Interviewer: The target is phosphoribosyl-ATP pyrophosphatase from Streptococcus gordonii, with this sequence: MLETLYQEALKRKKEPKEGSYTSYLYDKGLDKILKKVGEEATEVVIAAKNDDKNEMANETADLLYHMAVALVETGVSLEEVEAVLQARQGKQSRIHDRPEIDQY

Our first reference is this 66-residue minibinder: EDEEALLDAFLADLRAFLARITGSKNGVGAIFTTFADDDLLERYADWIEKYFARHPRVKERFDRRR

Structure prediction before any mutation:
Amino acid sequence: MLETLYQEALKRKKEPKEGSYTSYLYDKGLDKILKKVGEEATEVVIAAKNDDKNEMANETADLLYHMAVALVETGVSLEEVEAVLQARQGKQSRIHDRPEIDQY
Amino acid sequence: EDEEALLDAFLADLRAFLARITGSKNGVGAIFTTFADDDLLERYADWIEKYFARHPRVKERFDRRR
Repeated sequence: MLETLYQEALKRKKEPKEGSYTSYLYDKGLDKILKKVGEEATEVVIAAKNDDKNEMANETADLLYHMAVALVETGVSLEEVEAVLQARQGKQSRIHDRPEIDQY
Repeated sequence: EDEEALLDAFLADLRAFLARITGSKNGVGAIFTTFADDDLLERYADWIEKYFARHPRVKERFDRRR
């Protein structure tokens, strides 16, 4: 799933489209994209504290989407992210499958 | 007056906070690290609650998103 989001974000980067929110994000640049990432991450935390599963799912999807756009904009591949995560596995506090991480 | 400016200030403060607790200067990496660690995630949630108490107009901005 995260790969699908990444490929969609990459396609839009290469082929800008009028009226596309993703093209709008690229037009605004990295600062705006990172602001959206922080905003959506905050929304996930709020949803988790409220124990709202539907809102949790919605905000997690938004977070993953904006993170994919940020990765494309910065030129970081999913392979690079995967390598970092694998290096951490079994090393620190138990990383476990959280909703926004399950597909990662 | 400017809601975008209030949000910008919050996001700048958030970025600094996450960088400090994770040791990562990469904003996306700091988020991944925080969400993968129960202690860091609790500290993030606590920080948000305290920040919103000090800045209720920022909290209101997040409440309207719902």

What is the site like?

Designer: It is helical, with hydrophobic side chains alongside charged and polar ones. All structures and binding outcomes here are computed predictions, not measurements.

Interviewer: How does a variant with glutamine in place of the binder's Ser24 rank?

Designer: Level with the reference in predicted binding. Serine has no stable contact, while glutamine packs against and hydrogen-bonds to target Arg88 from its loop, without evident benefit.

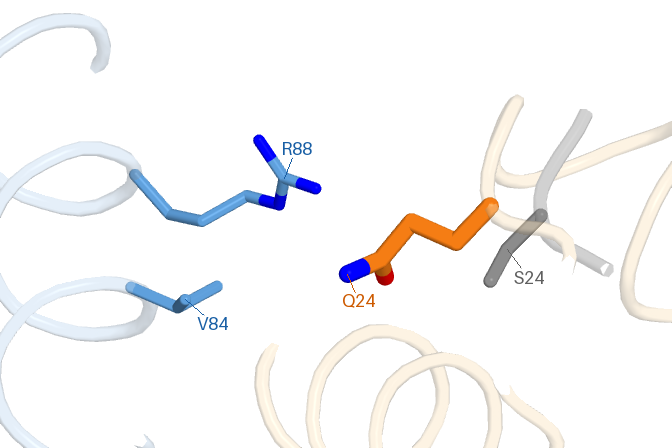
Glutamine (orange) in place of Ser24 (gray), with target Val84 and Arg88 (blue). Here and below, any dashes link polar atoms that lie close in one sampled model; the discussion ignores those that don't recur across predictions.

Interviewer: Is serine in place of Ile31 likely to make the binder stickier?

Designer: No, it is predicted to be far less sticky. Ile31, in helix 2, rests against target Val37, Ala41 and Met67. Small, polar serine probably cannot cover that greasy patch, and the variant has no reliable pose.

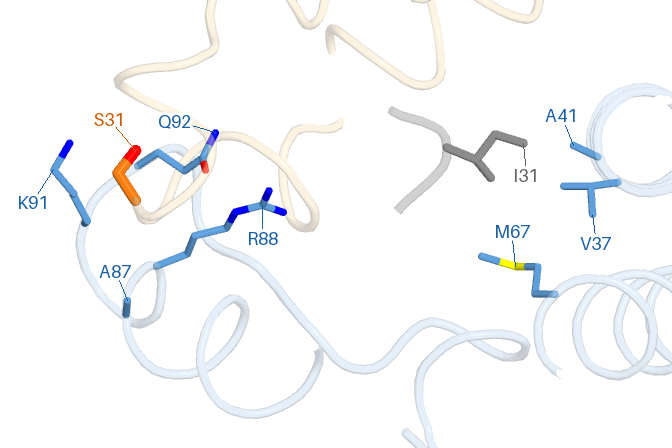
Serine in place of Ile31, overlaid on the reference pose, with target Val37, Ala41 and Met67.

Interviewer: Is binding lower or higher with asparagine in place of Phe35 and tyrosine in place of Ala36?

Designer: Much lower, by prediction, with the binder's placement uncertain. Phe35 covers target Ala41 and Val44 while Ala36 has no lasting contact, so losing the ring is the likelier cause, though neither edit is isolated.

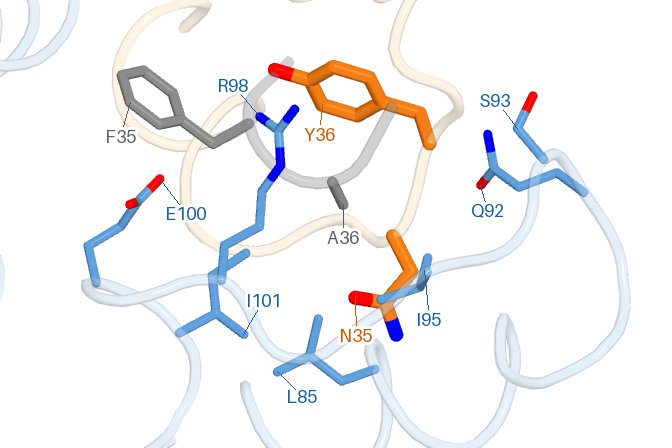
Asparagine in place of Phe35 and tyrosine in place of Ala36, overlaid on the reference pose, with target Leu85, Gln92 and Ile95.

Interviewer: Does affinity improve with tyrosine in place of Leu7, proline in place of Asp38 and phenylalanine in place of Tyr44?

Designer: No, predicted affinity is steady. Tyr7 gains a hydrogen bond to target Glu39, while Phe44 forfeits those to target Thr42, perhaps an even trade. Position 38 stays uninvolved, and binder Leu14 loses target Gly38.

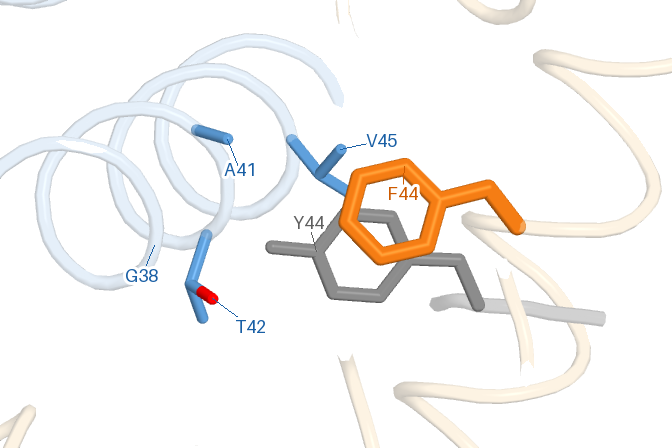
Phenylalanine in place of Tyr44, with target Ala41, Thr42 and Val45.

Interviewer: Where does tyrosine in place of Asp8 rank?

Designer: Below the reference in predicted binding, and without a dependable pose. Asp8, in helix 1, forms a salt bridge with target Lys35 that neutral tyrosine cannot reproduce, which may explain the drop.

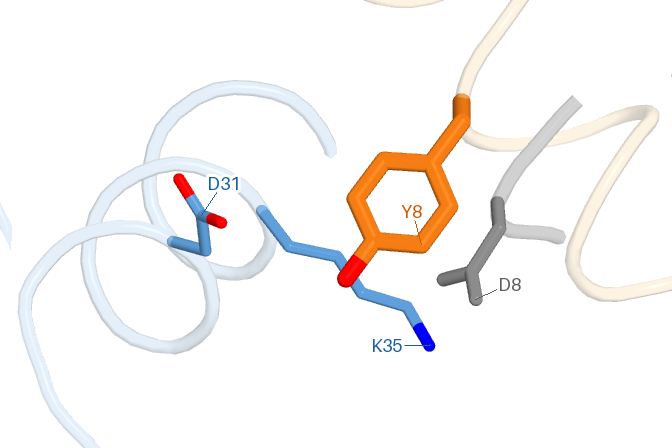
Tyrosine in place of Asp8, with target Asp31 and Lys35.

Interviewer: Do leucine in place of Gly27 and isoleucine in place of Thr33 make the binder stickier?

Designer: Yes, it is predicted to be stickier, and this variant becomes the reference. Leu27 reaches target Leu34 and Val37, where glycine offers no side chain. Ile33 meets target Val84 and Arg88, whereas threonine only grazes the arginine. Added hydrophobic packing probably helps, though binder Glu4 and Leu7 also gain contacts.

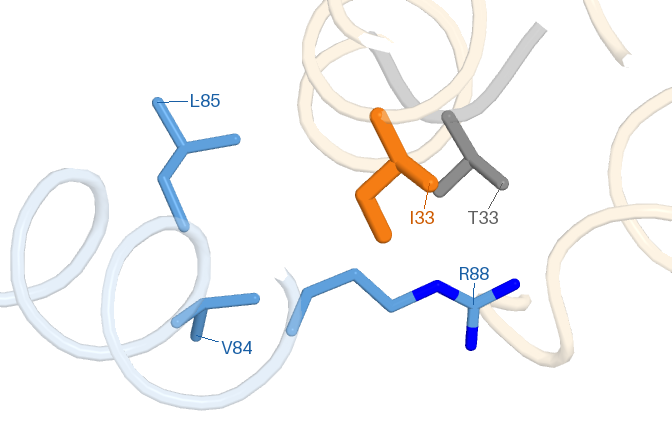
Isoleucine in place of Thr33, with target Val84, Leu85 and Arg88.

Interviewer: Is binding lower or higher with aspartate in place of Arg66?

Designer: Essentially the same, as modelled. The binder's last residue gives up salt bridges to target Glu43 and Glu55 and packing against Ile46, and its neighbour Arg65 loses bridges too. These probably exposed pairings may contribute little.

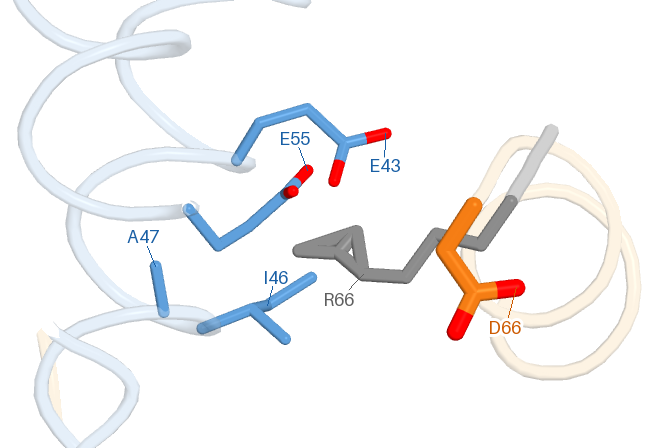
Aspartate in place of Arg66, with target Glu43, Ile46 and Glu55.

Interviewer: Do proline in place of Phe32 and serine in place of Ala36 improve affinity?

Designer: No, predicted affinity drops sharply, and no convincing pose emerges. Phe32 nestles among target Leu2, Met67, Val81 and Leu85. Proline removes that ring and may disrupt helix 2, though the serine could contribute too.

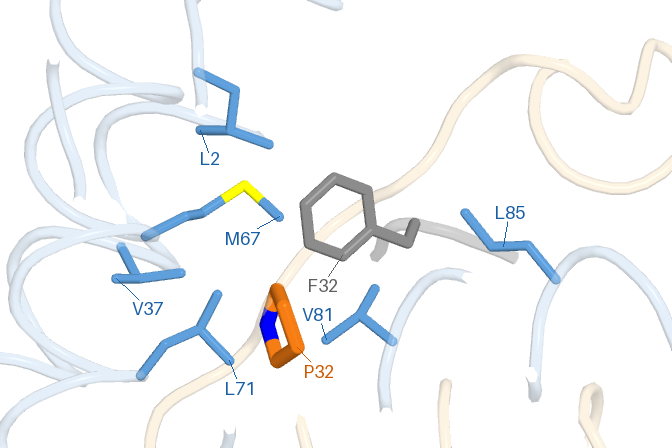
Proline in place of Phe32, overlaid on the reference pose, with target Leu2, Met67, Val81 and Leu85.

Interviewer: How should glutamine in place of Leu14 be ranked?

Designer: Above the reference in predicted binding, so it is carried forward. Like leucine, this helix 1 glutamine lies against target Gly38, but it also hydrogen-bonds to that residue's backbone and to target Thr42. Those bonds seem to outweigh contacts lost by binder Glu4, Leu7 and Phe35.

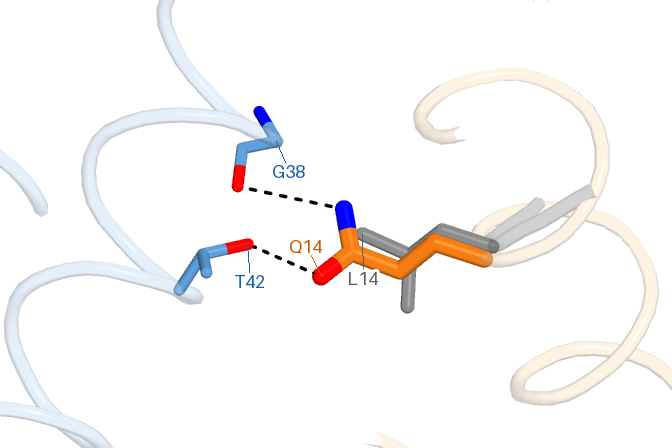
Glutamine in place of Leu14, with target Gly38 and Thr42.

Interviewer: Is the binder stickier with valine in place of Leu7, tyrosine in place of Phe32 and methionine in place of Arg65?

Designer: No, binding is expected to be unchanged. Val7 still just brushes target Glu39, Tyr32 retains only target Leu85, and Met65 trades salt bridges for packing against target Glu39 and Glu43. Removing a positive charge near target Lys36 may offset the losses.

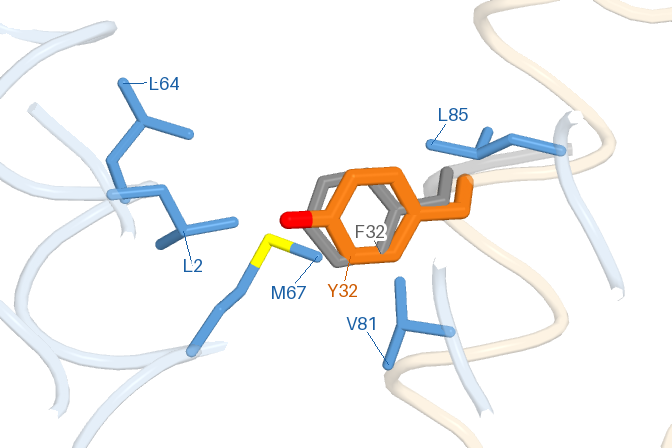
Tyrosine in place of Phe32, with target Leu2, Met67, Val81 and Leu85.

Interviewer: Does affinity improve with serine in place of Glu1, proline in place of Asp38 and phenylalanine in place of Tyr44?

Designer: Yes, predicted affinity improves, and all three edits are kept. Positions 1 and 38 have no stable target contact, and either ring at 44 meets target Val45, so the contacts don't explain the gain. In this background Tyr44 already lacks its bonds to target Thr42, possibly making its hydroxyl dispensable.

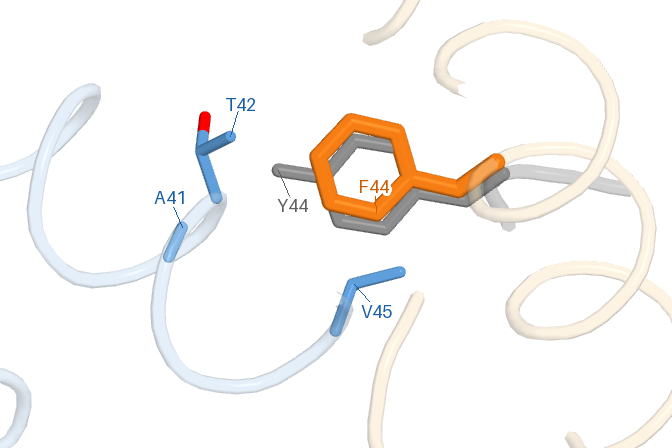
Phenylalanine in place of Tyr44, with target Ala41, Thr42 and Val45.

Interviewer: How does a variant rank with glutamine in place of Phe10, tryptophan in place of Ile33 and aspartate in place of Phe35?

Designer: Far below the reference in predicted binding, with no trustworthy pose. The replaced residues contact target Thr42, Arg88 and Val44, respectively. Lost rings, added bulk or a charge facing valine could each be responsible.

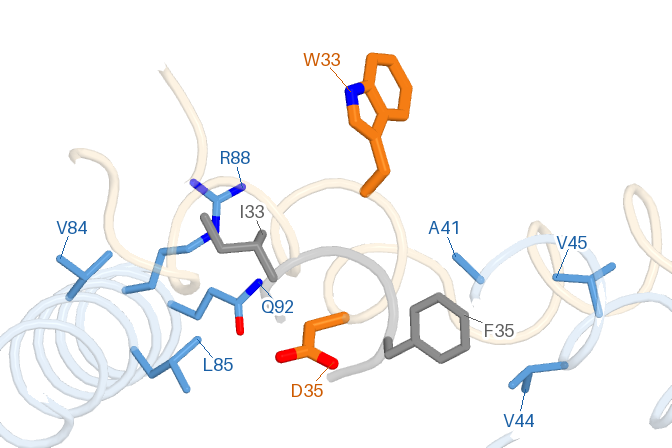
Tryptophan in place of Ile33 and aspartate in place of Phe35, overlaid on the reference pose, with target Val44, Val84 and Arg88.

Interviewer: Is binding lower or higher with glutamine in place of Leu40 and histidine in place of Phe62?

Designer: Predicted binding is far lower. Phe62, in helix 4, spans target Glu39, Thr42, Glu43 and Ile46. Histidine keeps Thr42 and hydrogen-bonds to Glu43, but loses Ile46, as does binder Arg66. Reduced hydrophobic cover may matter. Leu40 only skims target Arg88, but replacing it could unsettle the binder's fold.

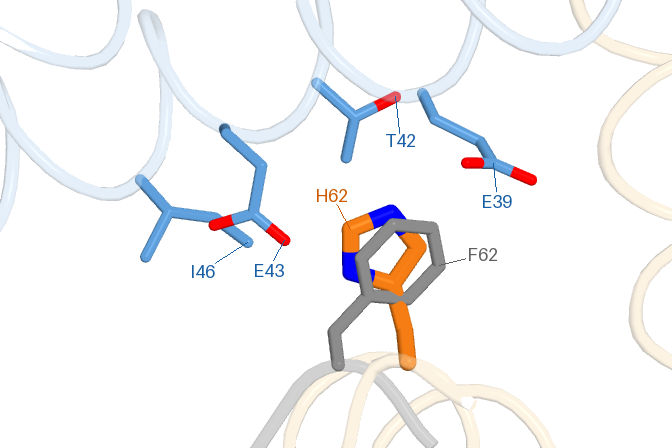
Histidine in place of Phe62, with target Glu39, Thr42, Glu43 and Ile46.

Interviewer: Is isoleucine in place of Gly29 likely to make the binder stickier?

Designer: Yes, stickier by prediction, and it joins the reference. Glycine has no settled contact, whereas isoleucine reaches target Val81, plausibly extending the hydrophobic face of helix 2.

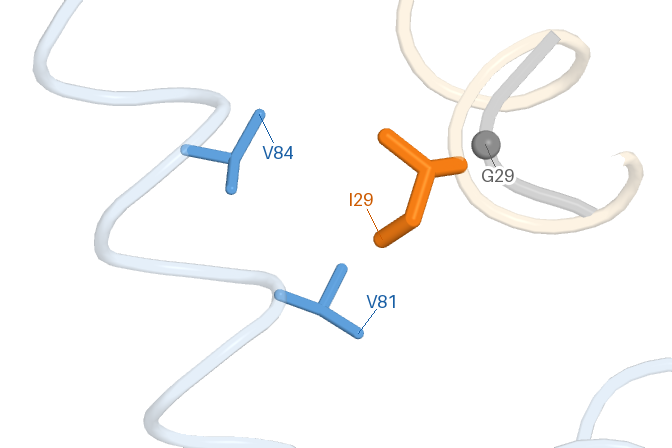
Isoleucine in place of Gly29, with target Val81 and Val84.

Interviewer: Does binding fall or rise with isoleucine in place of Phe32 and valine in place of Ile33?

Designer: Neither; computed binding is about the same. Ile32 holds target Met67 and Leu85 while losing Leu2 and Val81, Val33 keeps target Arg88, and binder Ile31 gains target Leu63. Smaller hydrophobic residues apparently suffice.

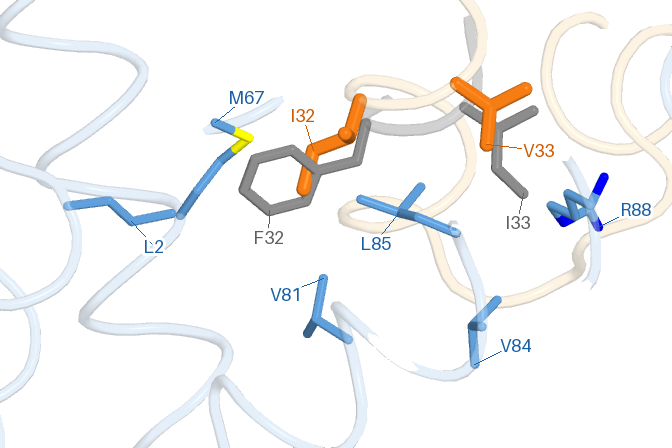
Isoleucine in place of Phe32 and valine in place of Ile33, with target Met67, Leu85 and Arg88.

Interviewer: Do aspartate in place of Phe52 and lysine in place of Arg65 improve affinity?

Designer: No, predicted affinity drops. Phe52, in helix 3, leans on target Ile46, and aspartate loses that contact, the likelier cause. Arg65 is unengaged in this reference, while Lys65 pairs with target Glu40 but approaches the like charge of target Lys36.

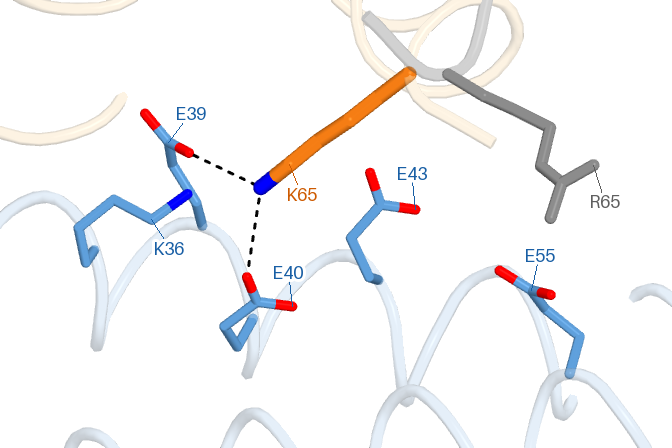
Lysine in place of Arg65, with target Lys36 and Glu40.

Interviewer: Where does tyrosine in place of Phe10 rank?

Designer: Level with the reference in modelled binding. Both rings sit against target Thr42. Tyrosine adds a hydrogen bond to it, which perhaps merely replaces one with water.

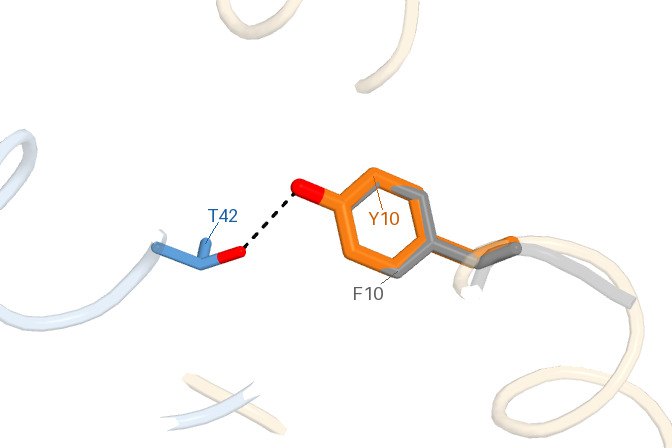
Tyrosine in place of Phe10, with target Thr42.

Interviewer: Is the binder stickier with aspartate in place of Phe32 and phenylalanine in place of Leu40?

Designer: No, it is expected to be less sticky. Asp32 keeps target Leu85 but loses Leu2, Met67 and Val81, and Phe40 finds no steady partner. A carboxylate probably suits that nonpolar pocket poorly.

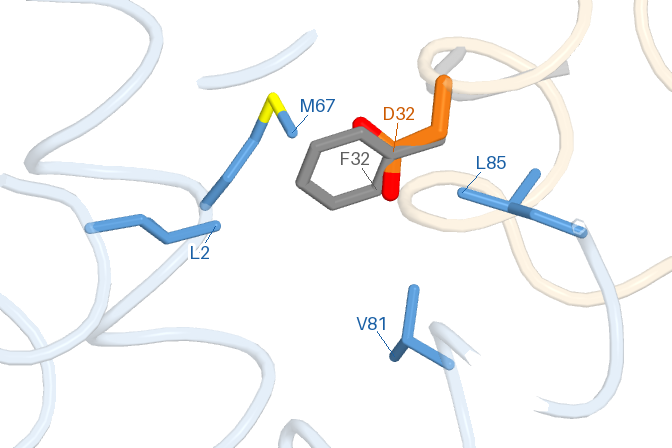
Aspartate in place of Phe32, with target Leu2, Met67, Val81 and Leu85.

Interviewer: Which variant is best overall?

Designer: The one carrying Ser1, Gln14, Leu27, Ile29, Ile33, Pro38 and Phe44. Its interface is confidently modelled, and its predicted binding is far better than the starting design's: SDEEALLDAFLADQRAFLARITGSKNLVIAIFITFADPDLLERFADWIEKYFARHPRVKERFDRRR

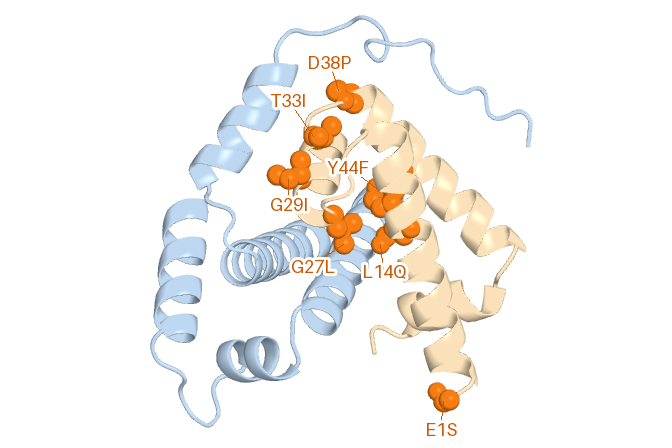
The whole final complex, with the target pale blue, the binder pale orange and side chains that differ from the start as orange spheres.

Interviewer: What does this target want from a binder?

Designer: The predictions favor a broad hydrophobic face on helix 2: binder Leu27, Val28, Ile29, Ile31, Phe32, Ile33 and Phe35, covering the target around Val37, Val44, Met67, Val81 and Arg88. Position 32 appears to tolerate isoleucine or tyrosine. They also favor phenylalanines at binder positions 44, 52 and 62, over target Val45 and Ile46. The polar residues that appear to count are binder Asp8, facing target Lys35, and binder Gln14, bonding to target Gly38 and Thr42. Salt bridges from the binder's tail seem optional.

They disfavor serine at binder position 31 and tyrosine at 8. Less certainly, because those edits come in combinations, they argue against proline or aspartate at 32 and polar replacements for the rings at 35, 52 and 62.